# Varying a minibinder against a DUF3291 protein

The target was a bacterial DUF3291 domain-containing protein.

Target sequence: MQPIPSETWHLAQINLAYGRFPVNSPEMREFADAIDEINALADVSPGFVWRYMTDSRDPLQREFADPNVLFNMSVWRDMASLQQFTYRSAHGPVFARRKDWFVPWPQAVAHLPEFAPGTPPVALWWVPAGTLPTPAQGIERLRWLGERGPSPQAFGFKHALSPSGALIQR

Starting binder: SSSFFANMGIMALAYELKSSGDFLEELENLKEQFEENKDDPEMPKEVLANVEIVELLAKELGEMPEEDAEKIKELIKEIKEKVSQ

Co-folded model of the target and the binder:
């Protein structure tokens, strides 16, 4: 009898931003073009597992009614892989021109009444390998983090936790 | 394209870096990344670029004690010197 393979954990992330203009507006066109390159970078990054694919520019596919909300969610094999990608994505025009395109997050979260004040723009959590989260699950993890702070259920980069709840390196 | 999603995690990481201690810890993590991956020929360029991002974020934070700002500057100088060896 072959032993059953043990489950491993993968790291899920949800990240929100708030655009200065609706996502379909002409002012956001260069941002939209630059985002294609970041998504392509993710697809070939070490440790990449999956990213949620929808078109937030289509009102029928938006995760949020407000068209200024920029939503993304992805799954990575571990924290190091996600962090490496995160830094690599910062070397392009989206980060360089962030003030042209995004409202600073503390002001942005005031537009999102579903989240407690002080809710951060990112939540991380572990899923069993082979599990792909839904937008509703990611939004709930972010809400949890904003309401209760870092825990094994939801955490950020600064206080990253292992699947067992131990602090891990950032 | 079939998807319009961006991982803007560096902006989220930037949101979490709120004190001089946070910046010092992030810089130590970058230094350790370099030391642990010295055989990667791209590591010097990547670490330098990432240190510059952290430096920019530290300046954007604004007010911090003068001694903490000096510790950050000294650690950045140390990392840049290590990477260029």
């Amino acid at each position: 009898m072959q032993p059953i393979p043990s489950e491993t954990w993968h790291l899920a992330q949800i990240n929100l931003a708030y655009g200065r203009f609706p996502v379909n507006s002409p002012e956001m066109r260069e941002f939209a073009d630059a985002i294609d390159e970041i998504n392509a970078l993710a697809d070939v990054s070490p440790g990449f597992v999956w990213r949620y694919m929808t078109d937030s520019r289509d009102p029928l596919q938006r995760e949020f009614a407000d068209p200024n909300v920029l939503f993304n969610m992805s799954v990575w094999r571990d924290m190091a892989s996600l962090q490496q990608f995160t830094y690599r994505s910062a070397h392009g025009p989206v980060f360089a021109r962030r003030k042209d395109w995004f409202v600073p997050w503390p002001q942005a979260v005031a537009h999102l009444p579903e989240f407690a004040p002080g809710t951060p723009p990112v939540a991380l959590w572990w899923v069993p390998a082979g599990t792909l989260p839904t937008p509703a699950q990611g939004i709930e993890r972010l809400r949890w983090l904003g309401e209760r702070g870092p825990s094994p259920q939801a955490f950020g980069f600064k206080h990253a936790l292992s699947p067992s709840g131990a602090l891990i390196q950032r | 394209s079939s998807s319009f999603f961006a991982n803007m995690g560096i902006m989220a990481l930037a949101y979490e870096l709120k004190s001089s201690g946070d910046f010092l810890e992030e810089l130590e993590n970058l230094k350790e990344q370099f030391e642990e991956n010295k055989d990667d020929p791209e590591m010097p360029k990547e670490v330098l670029a990432n240190v510059e991002i952290v430096e920019l974020l530290a300046k954007e934070l604004g007010e911090m004690p003068e001694e903490d700002a000096e510790k950050i500057k000294e650690l950045i100088k140390e990392i840049k010197e290590k990477v260029s060896q």

Structures and binding effects alike were computed with a model, not measured.

## 1. Ile10 to Glu, Asn29 to Trp

With Ile10 changed to Glu in helix 1 and Asn29 to Trp in helix 2, the binder scored far below the start, which remained the working design. Glu10 hydrogen-bonded to the backbone of target Phe95 but lost isoleucine's contacts with Thr86 and Tyr87. Trp29 reached target Gln83 and Tyr87, and the binder shifted. Either a charge in hydrophobic surroundings or tryptophan's bulk may have been responsible.

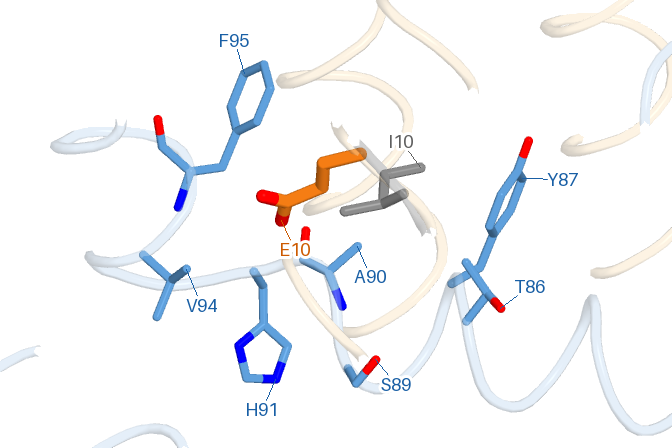
Ile10 to Glu, with the old side chain gray, the new one orange, and target residues including Thr86, Tyr87 and Phe95 blue. Dashes in these pictures mark polar contacts in a single prediction; only those that persist from model to model count as bonds in the text.

## 2. Leu13 to Tyr, Asn50 to Gln

Changing Leu13 to Tyr in helix 1 and Asn50 to Gln in helix 3 weakened the modelled interaction, and neither was kept. Tyr13 met target Tyr87 and Phe157, just as leucine had. Gln50 stayed against target Tyr87 but lost the hydrogen bond to His91, while binder Leu30, Val54 and Leu57 also lost contacts. The longer amide may have fitted poorly.

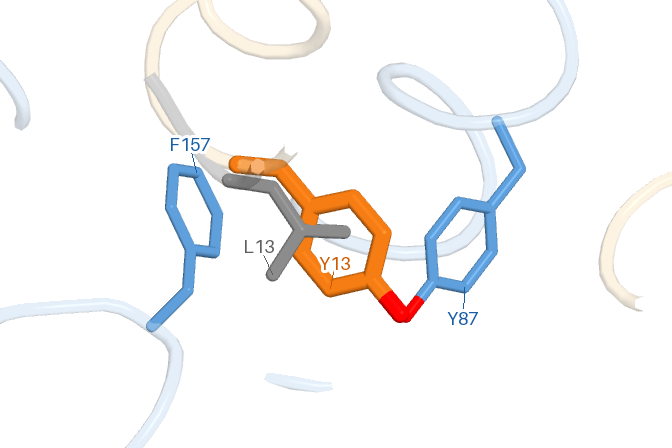
Leu13 to Tyr, with target Tyr87 and Phe157.

## 3. Ile10 to Gln, Gln33 to Phe

Ile10 to Gln, paired with Gln33 to Phe in helix 2, outperformed the start in silico and became the working design. Gln33 had lacked a steady partner, whereas Phe33 lay against target Gln84, Tyr87 and Arg88. Gln10 traded some packing for a hydrogen bond to the backbone of target Thr86. Both the aromatic surface and the neutral amide could have helped.

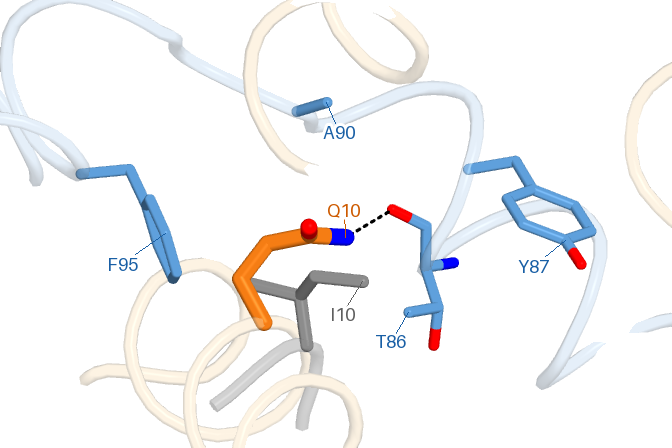
Ile10 to Gln, with target Thr86, Tyr87, Ala90 and Phe95.

## 4. Phe33 to Tyr, Asn50 to Arg

A variant with Phe33 to Tyr and Asn50 to Arg was predicted to bind worse and was dropped. Tyr33 lost the contact with target Arg88. Asn50 had hydrogen-bonded to the backbone of target Tyr87; Arg50 bonded to Thr86 instead, and binder Gln10 lost its own bond there. Arg50 also sat near target Arg170, suggesting charge repulsion.

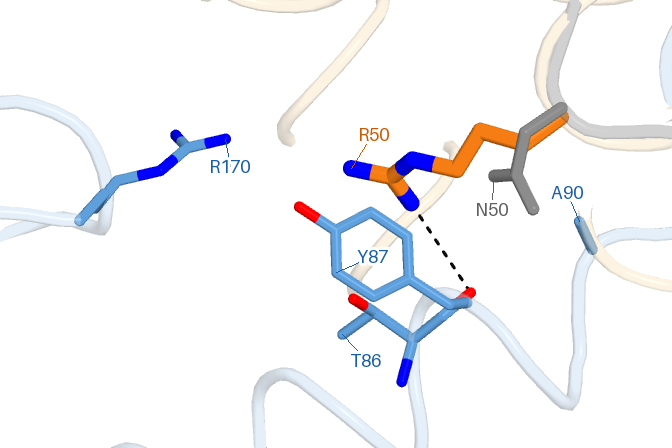
Asn50 to Arg, with target Thr86, Tyr87 and Arg170.

## 5. Asn37 to Leu, Leu57 to Val

Asn37 to Leu in helix 2 and Leu57 to Val in helix 3 together scored below the working design, which stood. Leu37 touched target Arg88 but could not reproduce asparagine's hydrogen bonds to Gln84 and Arg88. Since Val57 still reached target Phe95, those missing bonds seemed the likelier cause.

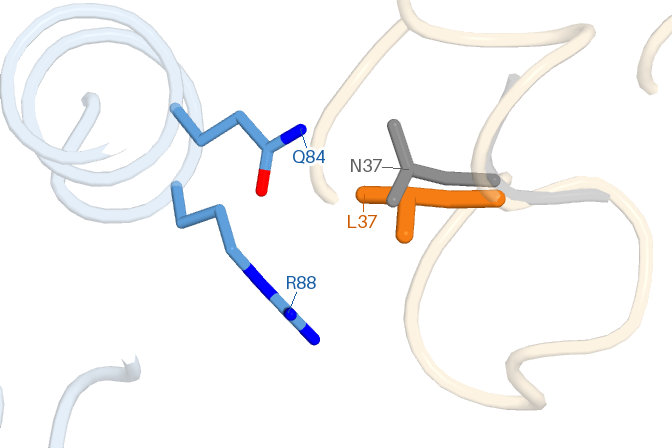
Asn37 to Leu, with target Gln84 and Arg88.

## 6. Ser3 to Phe, Glu52 to Lys

After Ser3 to Phe in the N-terminal loop and Glu52 to Lys in helix 3, the modelled interaction got much weaker, and both were discarded. Ser3 had made a backbone hydrogen bond with target Asn39, and Glu52 had only grazed target Gly92. The variant could not be placed reliably, leaving no new contacts to explain the drop.

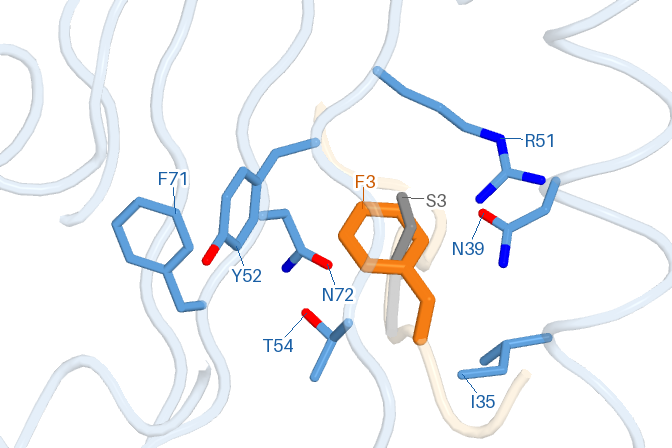
Ser3 to Phe, with target residues including Asn39 and Arg51.

## 7. Met11 to Leu, Ile53 to Leu

Met11 to Leu in helix 1, with Ile53 to Leu in helix 3, underperformed in silico and was set aside. Position 11 exchanged target Phe102 for Phe95 and Arg98, while position 53 stayed on Phe95. Binder Glu25 also lost its salt bridge to target Lys158. The altered side-chain shapes may have disturbed how the helices sat.

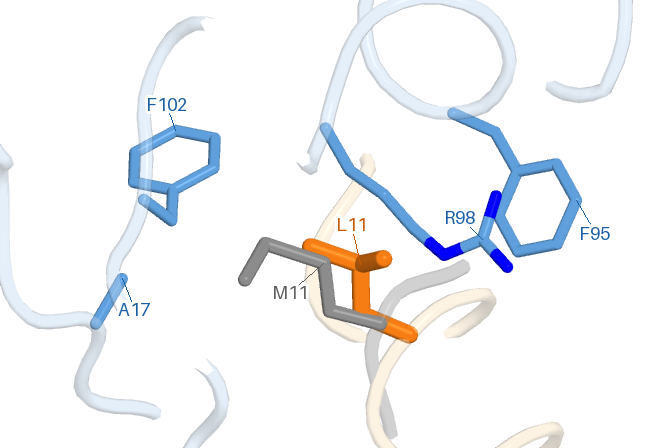
Met11 to Leu, with target Phe95, Arg98 and Phe102.

## 8. Phe5 to Gln, Glu46 to Trp

Changing Phe5 to Gln in the N-terminal loop and Glu46 to Trp in helix 3 strengthened the modelled interaction, and both were carried forward. Trp46 stayed against target Arg88, replacing a salt bridge with a hydrogen bond to its backbone. Gln5 touched target Phe71 in place of a broader patch including Arg51, Asn72 and Phe85. These contacts did not readily explain the gain.

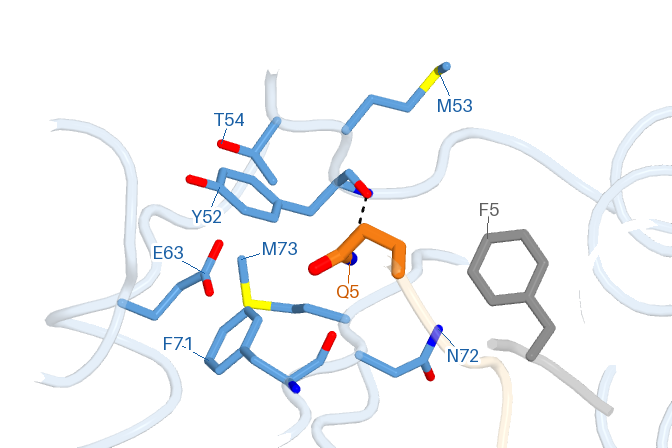
Phe5 to Gln, with target Tyr52, Phe71 and Asn72 and the old binder overlaid on the new pose.

## 9. Glu32 to Gln, Glu52 to Phe

Glu32 to Gln in helix 2, alongside Glu52 to Phe, scored about level with the working design and was not adopted. Gln32 gave up a salt bridge to target Arg170, though binder Glu26 formed one instead. Phe52 settled against target Gly92 and Ala96. Gains and losses may have cancelled, or neither position mattered much.

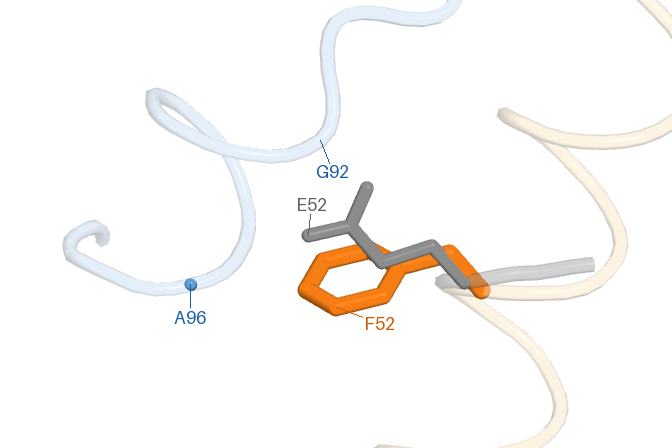
Glu52 to Phe, with target Gly92 and Ala96.

## 10. Ala6 to Ser, Met11 to Glu

With Ala6 to Ser in the N-terminal loop and Met11 to Glu, predicted binding hardly moved, so the working design stayed. Ala6 had touched target Phe31 and Ile35 and made a backbone hydrogen bond with Asn72, while Met11 had met target Phe102. Both replacements merely brushed the target, suggesting those contacts were dispensable.

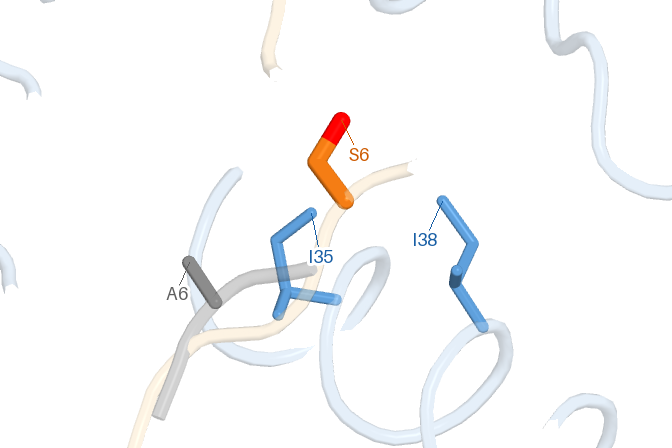
Ala6 to Ser, with target Ile35 and Ile38 and the old binder overlaid on the new pose.

## 11. Trp46 to Ile, Ala49 to Thr

The helix 3 pair Trp46 to Ile and Ala49 to Thr scored above the working design and replaced it. Ile46 lost the bond to the backbone of target Arg88 but rested against both Tyr87 and Arg88. Thr49 kept alanine's contact with target Ala90. Compact, branched side chains may have suited this surface, though neither change was tested alone.

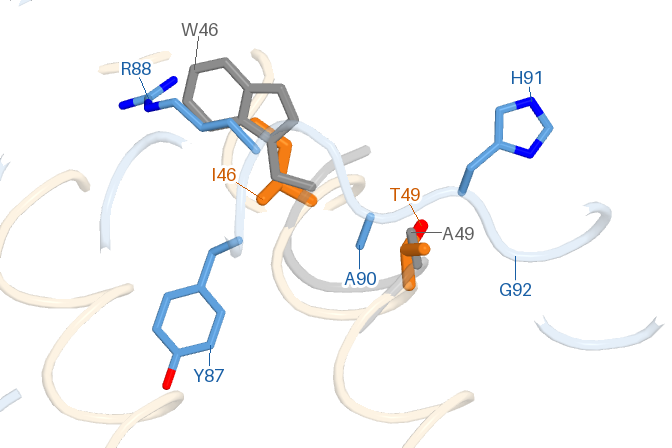
Trp46 to Ile and Ala49 to Thr, with target Tyr87, Arg88 and Ala90.

## 12. Asp40 to Tyr, Asn50 to Phe

Asp40 to Tyr, in the loop after helix 2, and Asn50 to Phe gave a variant predicted to bind far worse. Neither was kept. Tyr40 forfeited the salt bridge to target Arg88. Phe50 touched target Tyr87 and Ala90, but its ring could not hydrogen-bond to the Tyr87 backbone. Aromatic bulk was apparently a poor substitute for these polar links.

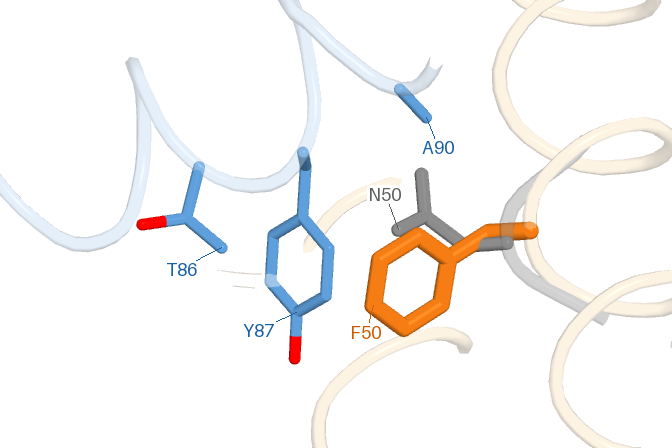
Asn50 to Phe, with target Thr86, Tyr87 and Ala90.

## 13. Met8 to Asp, Leu56 to Ile

Changing Met8 to Asp in the N-terminal loop and Leu56 to Ile in helix 3 left the modelled interaction about the same, and the working design stood. Asp8 largely withdrew from methionine's site at target Asn15, Leu16, Ala17 and Leu70, while Ile56 preserved contact with target Phe95 and Ala96. Methionine's packing seemed to contribute little.

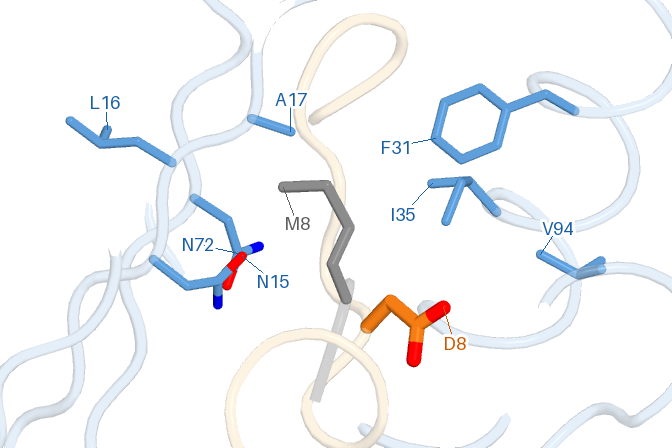
Met8 to Asp, with target Asn15, Leu16, Ala17 and Ile35.

## 14. Asn37 to Gln, Leu56 to Gln

Asn37 to Gln plus Leu56 to Gln roughly matched the working design in silico and was not carried forward. Gln56 held target Phe95 but lost Ala96. Unlike leucine in step 5, Gln37 retained the hydrogen bonds to target Gln84 and Arg88, suggesting that the amide mattered more than its reach.

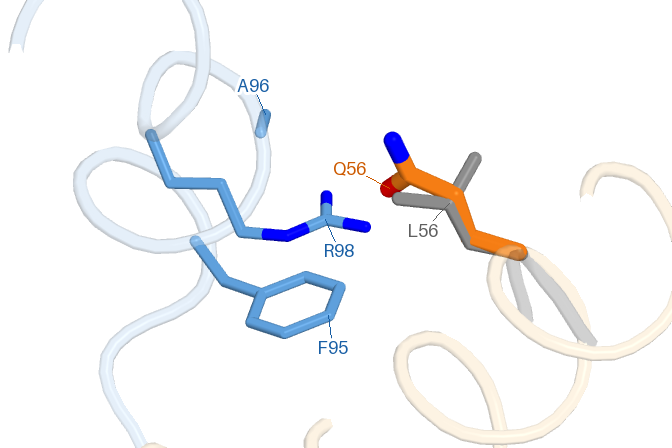
Leu56 to Gln, with target Phe95, Ala96 and Arg98.

## 15. Ser3 to Phe, Met8 to Ala

Ser3 to Phe with Met8 to Ala made little difference to predicted binding, and neither was retained. Ser3 by now had no steady partner, whereas Phe3 touched target Val23. Ala8 shed methionine's packing but made a backbone hydrogen bond with target Asn15. The tolerance of Phe3 cast suspicion on Lys52 in step 6, although the working design had since changed.

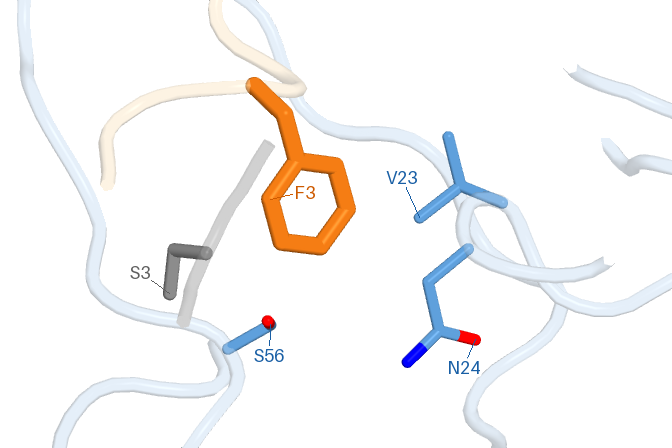
Ser3 to Phe, with target Val23, Asn24 and Ser56 and the old binder overlaid on the new pose.

## The resulting design

The best design came from step 11 and scored far above the start. It carried Phe5 to Gln, Ile10 to Gln, Gln33 to Phe, Glu46 to Ile and Ala49 to Thr.

Final binder: SSSFQANMGQMALAYELKSSGDFLEELENLKEFFEENKDDPEMPKIVLTNVEIVELLAKELGEMPEEDAEKIKELIKEIKEKVSQ

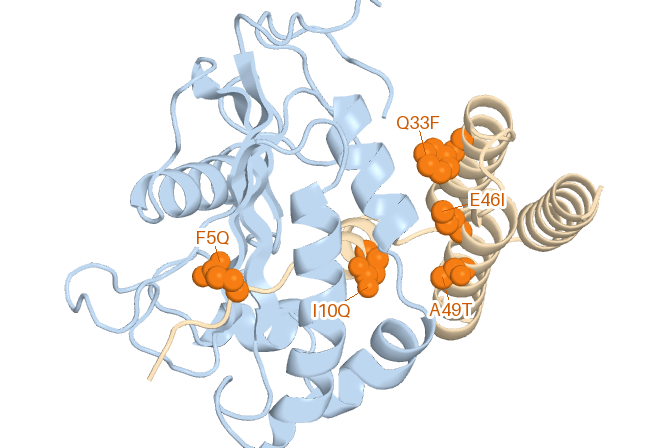
The final complex, with the target pale blue, the binder pale orange and side chains that differ from the start as orange spheres.

## What this target wants

The predictions favored a mix of packing and polar bonds around target Gln84, Tyr87 and Arg88. On the binder, that meant aromatic Phe33 and branched Ile46, an amide at 37, acidic Asp40 and the short amide of Asn50. Neutral Gln10 and Thr49 lay beside target Ala90. Because changes came in pairs, these individual preferences remained inferences.

Elsewhere in the final model, hydrophobic binder residues Met11, Ile53 and Leu57 gathered around target Phe95, and binder Tyr15 lay against target Trp105 and nearby prolines. Binder Asp22 paired with target Lys158, and binder Glu60 with target Arg98 and Lys99. The binder's N-terminal loop was more forgiving, accepting polar residues at 5, 6 and 8.

The predictions argued most consistently against enlarging binder Asn50, since variants with Gln, Arg or Phe there all underperformed. More tentatively, they disfavored a negative charge at binder position 10, a positive one at 52, leucines at both 11 and 53, and giving up the polar bonds at 37 or 40.